# Fitting a nanobody to a polyketide cyclase

A tryptophan on a β-strand marks the binding site of this polyketide cyclase. Around it, strands, helices and loops supply mostly hydrophobic side chains, with a few polar ones among them.

Target sequence: MKEETTFDFNMSALRVWSLISDLRGYARWHPIYRIAGDAERGAEMDVTWLLFKGDRKMTTQMVINRLTKPQLIGWQMGVKGFLTFDERYEIEPIANGVSIHHSVECRGIIGGLVGRMMRKGLRRTMRVQDAAFLALLRRQSRLPGRSMRHHRRPIKPPPPPPGAAND

Starting nanobody: QVQLQESGGGLVQAGGSLRLSCAASERLDEGYVMGWYRQAPGKEREFVATIPRNGTAVYADSVKGRFTISRDNAKNTVYLQMNSLKPEDTAVYYCAAIQILLMAAVIYWGQGTQVTVSS

Predicted structure:
Amino acid sequence: MKEETTFDFNMSALRVWSLISDLRGYARWHPIYRIAGDAERGAEMDVTWLLFKGDRKMTTQMVINRLTKPQLIGWQMGVKGFLTFDERYEIEPIANGVSIHHSVECRGIIGGLVGRMMRKGLRRTMRVQDAAFLALLRRQSRLPGRSMRHHRRPIKPPPPPPGAAND
Amino acid sequence: QVQLQESGGGLVQAGGSLRLSCAASERLDEGYVMGWYRQAPGKEREFVATIPRNGTAVYADSVKGRFTISRDNAKNTVYLQMNSLKPEDTAVYYCAAIQILLMAAVIYWGQGTQVTVSS
């Protein structure tokens, strides 16, 4: 069983990659995961799940099983052979930015059964995660794009960005 | 936090029957899948049977038609009725509760109960 979502955003693939692959940085935006490791292929690390707005926590293991900069990052959780969840993000360049593909695949001897049981909950959780990542992308795109050290002549005066702050 | 207590193992002759029980320390909701696994000496732990709170039991091919998993929700207990036992069913049988957490699984294991089938 596989659940997937797709959304587009006007941002370079490398910029999106820098955000989604910063696993320790999930603490700043991700509604559920707190990840104690860096993205390296084959790396095993702790992931802490924030349940009920953080009133309850649980720590499990995940293994990075997909890592192709700047296109693909993925990890596996669960028990090999019996029940695993493969989560991944795929970043596809398009004419005006990227298309971001998010998927979770439930596999193993009982994977079909468990996947059917949790389908609605999984869809809801994926929507919450995608909304949070999209909000992060919007915040990052609203920050002035100025480089303190990289400018073309003439140098532009100080900000602000147009409009009121969102979030 | 979830604690599982197995019982009902023992020595039985081939062709005989045993019934295993697994009591959970607390009521497990729809987010849990209860089941039985076994590990023979020198082999990896393998799936035997599982039963969701609401739904159809699932069996390993090697035990279909001989084993029946059931549950008593009032007692927070799952059972494994093992009929037509064979020497190759000799193993430590483990109860497991698999908590499905959004996009992950956490497994709680019992201590195991020995089943020995003599020829």

All structures and effects described here come from computation, and none has been measured in the laboratory. Numbering is sequential along each chain and follows no antibody scheme. Each variant is built on the best design so far, called the baseline, and compared with it.

## CDR3 between strands and helices

At the start, the binder's third complementarity-determining loop, CDR3, spans the site from target Trp49 to the helical residues Val114, Met118 and Leu122.

The first variant, A104S, leaves predicted affinity about level. Binder Ala104 in CDR3 rests against target Trp49 and Met77, whereas serine keeps only Trp49. Its hydroxyl gains no hydrogen bond in this setting, and alanine stays.

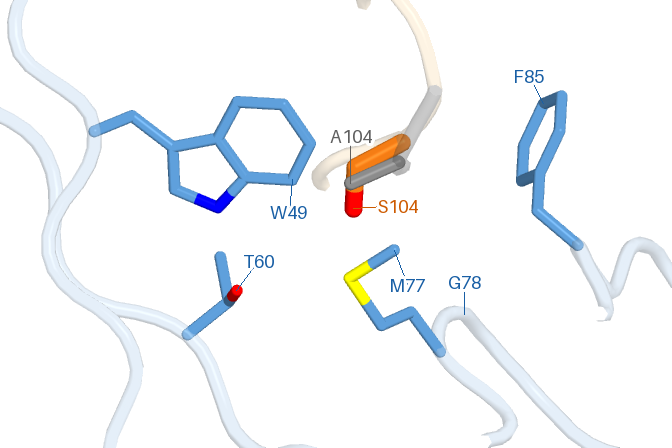
A104S is shown with the old side chain in gray, the new one in orange, and target residues including Trp49, Met77 and Gly78 in blue. Throughout, dashed lines are the polar contacts of just the one model drawn; the description keeps to bonds found in a majority of the models.

With I98P + I100M, predicted affinity falls. In CDR3, Ile98 grazes target Leu83 and Ile110, while Ile100 lies against target Val114 and Met118. The variant cannot be placed reliably on the target, so there are no new contacts to read. Proline may distort the base of the loop, or methionine may fit the helix less well. Neither is kept.

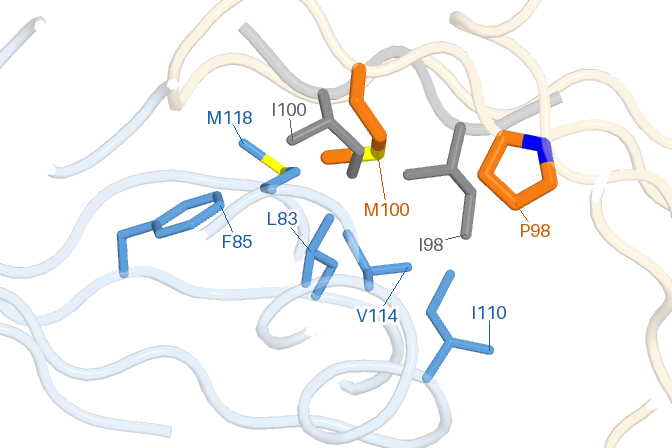
I98P + I100M is shown with target Leu83, Ile110, Val114 and Met118.

I98V is about as likely to bind as the baseline, by the model. The shorter side chain trades glancing contacts with target Leu83 and Ile110 for packing against Phe82. The exchange appears even, and the starting design remains the baseline.

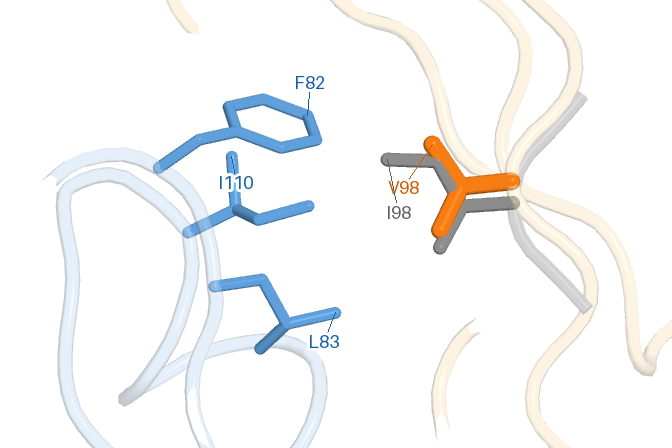
I98V appears beside target Phe82, Leu83 and Ile110.

## CDR2 and the surface around target Phe82

T50A + P52F, both in CDR2, raises predicted affinity. Binder Thr50 only brushes target Ile110 and Leu113, while Ala50 meets Phe82. Binder Pro52 touches target Leu113 alone, but phenylalanine spreads across Ile110, Leu113, Val114 and Met117.

A broad ring plausibly suits this hydrophobic patch, although the two changes are not tested separately. Other contacts shift too: binder Ile98 gains target Phe82, and binder Val33 loses target Met117. Both changes enter the baseline.

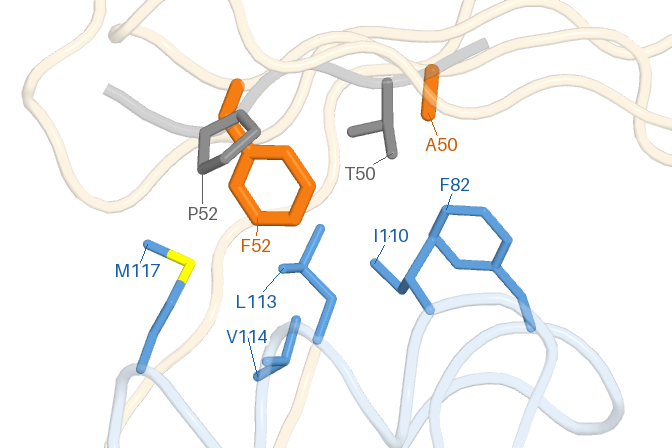
T50A + P52F is drawn with target Phe82, Ile110, Leu113, Val114 and Met117.

When I98V is tried on this baseline, predicted affinity rises. Isoleucine and valine both contact target Phe82, so the contacts do not explain the gain. Perhaps the smaller residue fits better alongside the altered CDR2. Valine is carried forward, showing that a neutral change can become useful in another background.

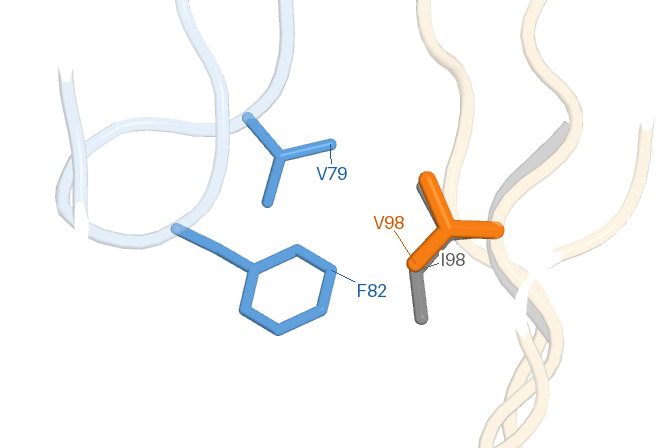
I98V is shown near target Val79 and Phe82.

## CDR3 around target Trp49

The variant L102M + I107F is less likely to bind, by the model. Binder Met102 keeps leucine's contact with target Leu51 and adds Thr125. Binder Phe107 keeps isoleucine's contact with target Val79 and adds Phe82. Meanwhile, target Ile110 loses binder Val33 and Phe52 and gains binder Val58. The new side chains may shift the nanobody at a cost elsewhere, and both are dropped.

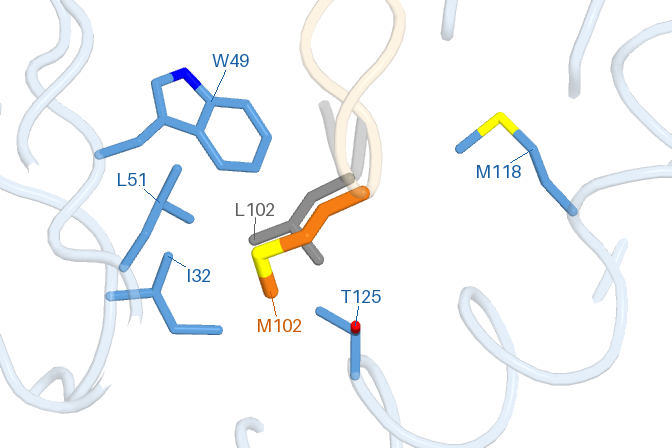
L102M is shown among target Ile32, Trp49, Leu51 and Thr125.

M103L lowers predicted affinity. Binder Met103 reaches into a pocket formed by target Trp49, Phe85, Val104 and Leu122, and leucine exchanges the Phe85 contact for Thr125. Both residues are hydrophobic, so shape is the likelier cause: branched leucine may follow the pocket less well than flexible methionine. The baseline is unchanged.

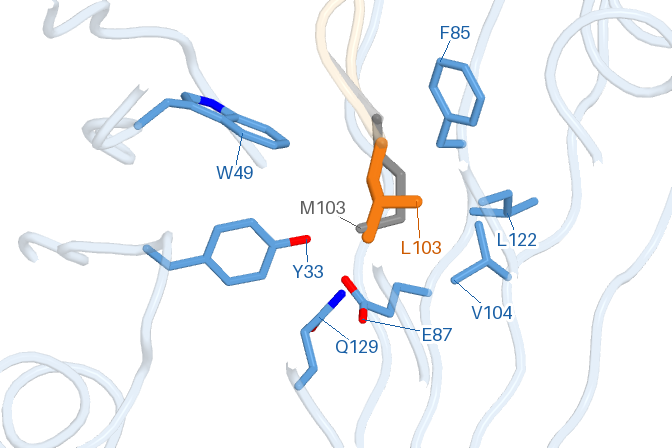
M103L is drawn with target Trp49, Phe85, Val104 and Leu122.

Repeating A104S now raises predicted affinity. Like alanine, serine touches target Trp49, but this time it also forms a hydrogen bond to the backbone of target Gly78. Nearby, binder Met103 gains target Tyr33 and Thr125, although binder Leu101 and Val106 give up some packing. The hydrogen bond, absent in the earlier attempt, suggests that serine helps when the loop places it beside a partner. Ser104 joins the baseline.

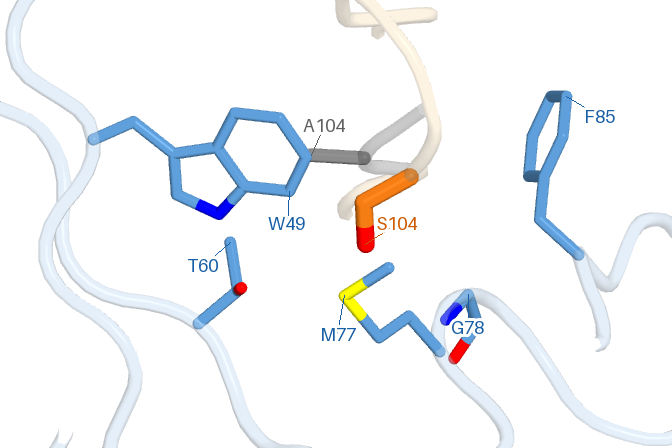
A104S appears with target Trp49, Thr60, Met77, Gly78 and Phe85.

For G31N + A50T + V98I + S104G, predicted affinity falls. Binder position 31, in CDR1, has no consistent target contact with either residue, and positions 50 and 98 still meet target Phe82. Binder Gly104 loses the bond to target Gly78 and only skims Trp49, while binder Met103 loses target Tyr33 and Thr125. Removing serine is a plausible cause, but the variant also reverses the helpful I98V. None of these changes is kept here.

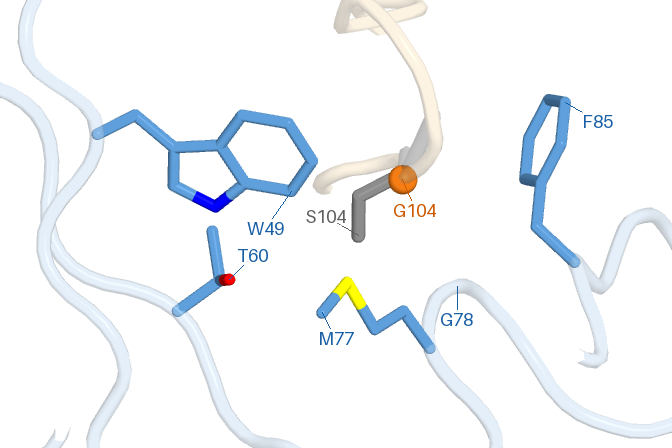
S104G is shown with target Trp49, Met77, Gly78 and Phe85.

M103F makes little difference to predicted affinity. The ring retains most of methionine's neighbors, losing target Tyr33 and adding Glu87 and Met126. The pocket seems to have room for it, but a nonpolar ring offers the glutamate no good hydrogen-bond partner. Methionine stays.

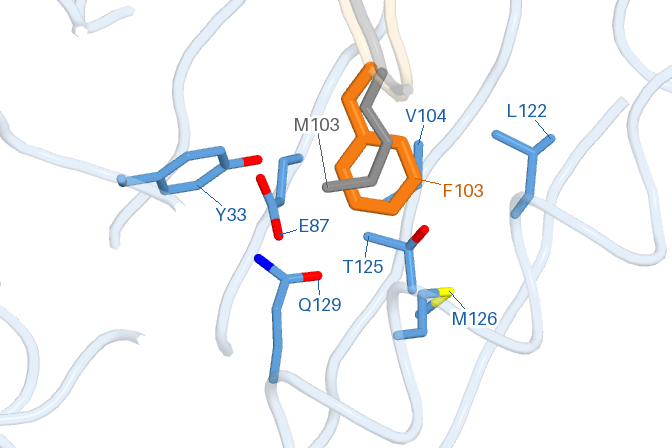
M103F is drawn among target Tyr33, Glu87, Leu122 and Met126.

G31F + A50T + L102P + M103Q is more likely to bind, by the model. Binder Gln103 gives up several of methionine's packing contacts, keeps target Trp49 and Leu122, and forms hydrogen bonds with target Glu87 and Gln129. Its amide appears to suit the polar part of the pocket.

Binder Pro102 keeps leucine's contact with target Trp49, loses Ile32, and may stiffen the loop. Binder Phe31 finds no stable partner, and Thr50 meets target Phe82 as alanine does. The gain belongs to the combination, and all four changes enter the baseline.

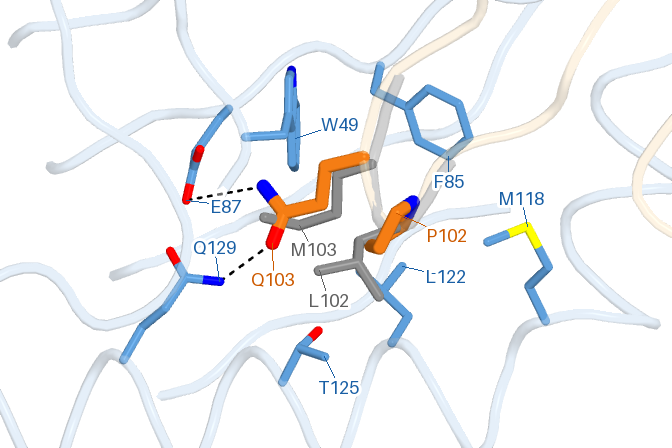
L102P + M103Q is shown with target Trp49, Glu87, Leu122 and Gln129.

Predicted affinity falls sharply with L101D. Binder Leu101 lies against target Trp49 and Met58. Aspartate leaves both, touching target Leu51 and forming a hydrogen bond to the backbone of target Phe52. Binder Pro102 also loses target Trp49, and Ser104 loses its bond to target Gly78. The new hydrogen bond probably cannot repay the lost packing and the cost of taking a charge out of water. Leucine is retained.

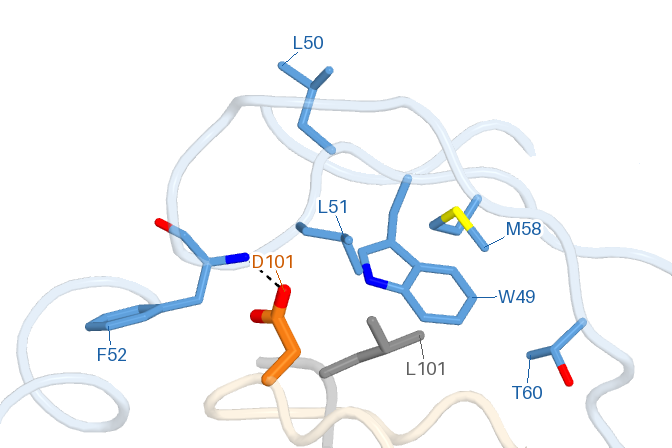
L101D appears beside target Trp49, Leu51, Phe52 and Met58.

## CDR2, CDR3 and the target's loops

V58M, in CDR2, is far less likely to bind, by the model. Binder Val58 lightly touches target Ile109, Ile110 and Leu113, whereas methionine settles against Leu113. Binder Phe47 and Thr50 then lose target Phe82, and binder Phe52 loses target Ile110. Despite some new contacts elsewhere, the longer side chain seems to push this face of the nanobody out of position. Valine stays.

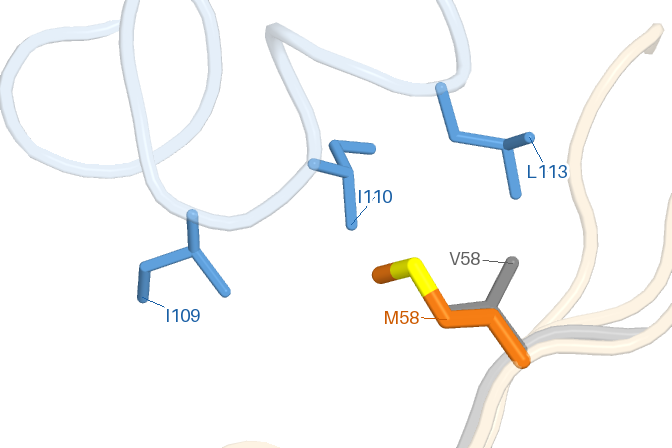
V58M is shown with target Ile109, Ile110 and Leu113, with the old binder laid onto the new pose.

T50I + V98I + P102F + A105V brings a large fall in predicted affinity. Binder positions 50 and 98 keep target Phe82, and Ile50 adds target Ile110. Binder Phe102 reaches beyond target Trp49 to Leu51 and Thr125, and Val105 beyond target Leu83 to Gly78 and Phe85. A salt bridge also forms between binder Asp29 and target Arg56.

However, binder Ile100 loses target Met118, Leu101 loses target Trp49, and binder Phe52 loses target Ile110. Every change adds bulk, so crowding is plausible, though no single one can be blamed. The baseline stands.

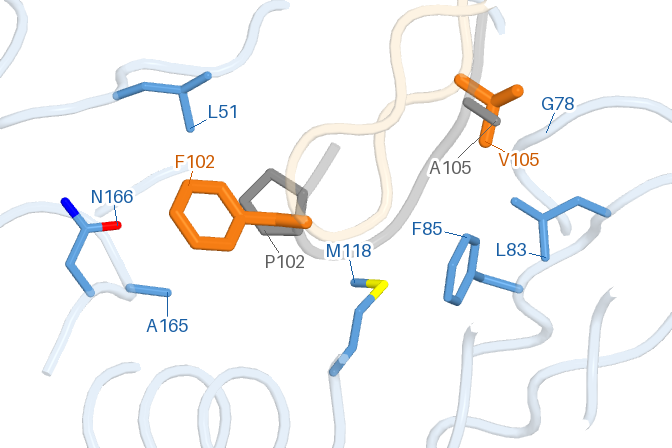
P102F + A105V is drawn with target Leu51, Gly78, Leu83, Phe85 and Met118.

With A105E, predicted affinity drops steeply. Glutamate keeps alanine's contact with target Leu83, adds Gly78 and forms a hydrogen bond to the backbone of Val79. Yet binder Ser104 loses its bond to target Gly78, Ile100 loses target Leu83, and Leu101 loses target Met58. As with valine, a larger residue here may displace its neighbors, and the charge probably adds to the cost. Alanine is kept.

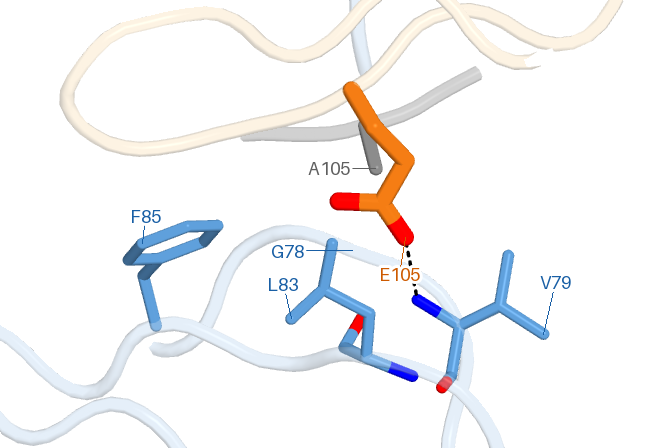
A105E is shown beside target Gly78, Val79, Leu83 and Phe85.

## The whole interface

The best design carries G31F + P52F + I98V + L102P + M103Q + A104S, with position 50 back at its original threonine. Its predicted affinity is far above that of the starting nanobody, and its interface is modelled with confidence.

Final nanobody: QVQLQESGGGLVQAGGSLRLSCAASERLDEFYVMGWYRQAPGKEREFVATIFRNGTAVYADSVKGRFTISRDNAKNTVYLQMNSLKPEDTAVYYCAAVQILPQSAVIYWGQGTQVTVSS

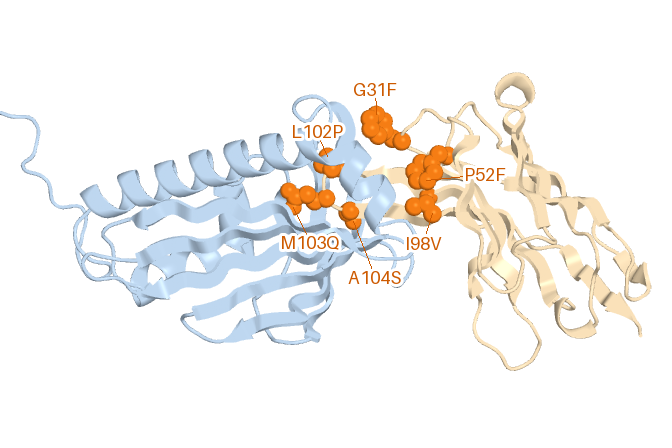
The final complex shows the target in pale blue and the binder in pale orange, with side chains that differ from the start as orange spheres.

The predictions favor a hydrophobic face with a few well-placed polar groups. Binder Phe47, Thr50 and Val98 gather around target Phe82, and an aromatic ring at binder position 52 covers target Ile110, Leu113 and Val114. In CDR3, aliphatic side chains carry much of the packing: Ile100 on target Leu83, Val114 and Met118, Leu101 on target Trp49 and Met58, and Ile107 on target Val79.

Around target Trp49, the favored binder combination is proline at 102, glutamine at 103 bonding to target Glu87 and Gln129, and serine at 104 bonding to the backbone of target Gly78. Of these three, only serine is shown to help as a single change.

The predictions disfavor acidic residues at binder positions 101 and 105, leucine at 103, a long side chain at 58, and added bulk at several positions together. Position 105 appears best left small. On this target, a new contact tends not to improve predicted binding if it costs the established packing on Trp49, Phe82 or Ile110.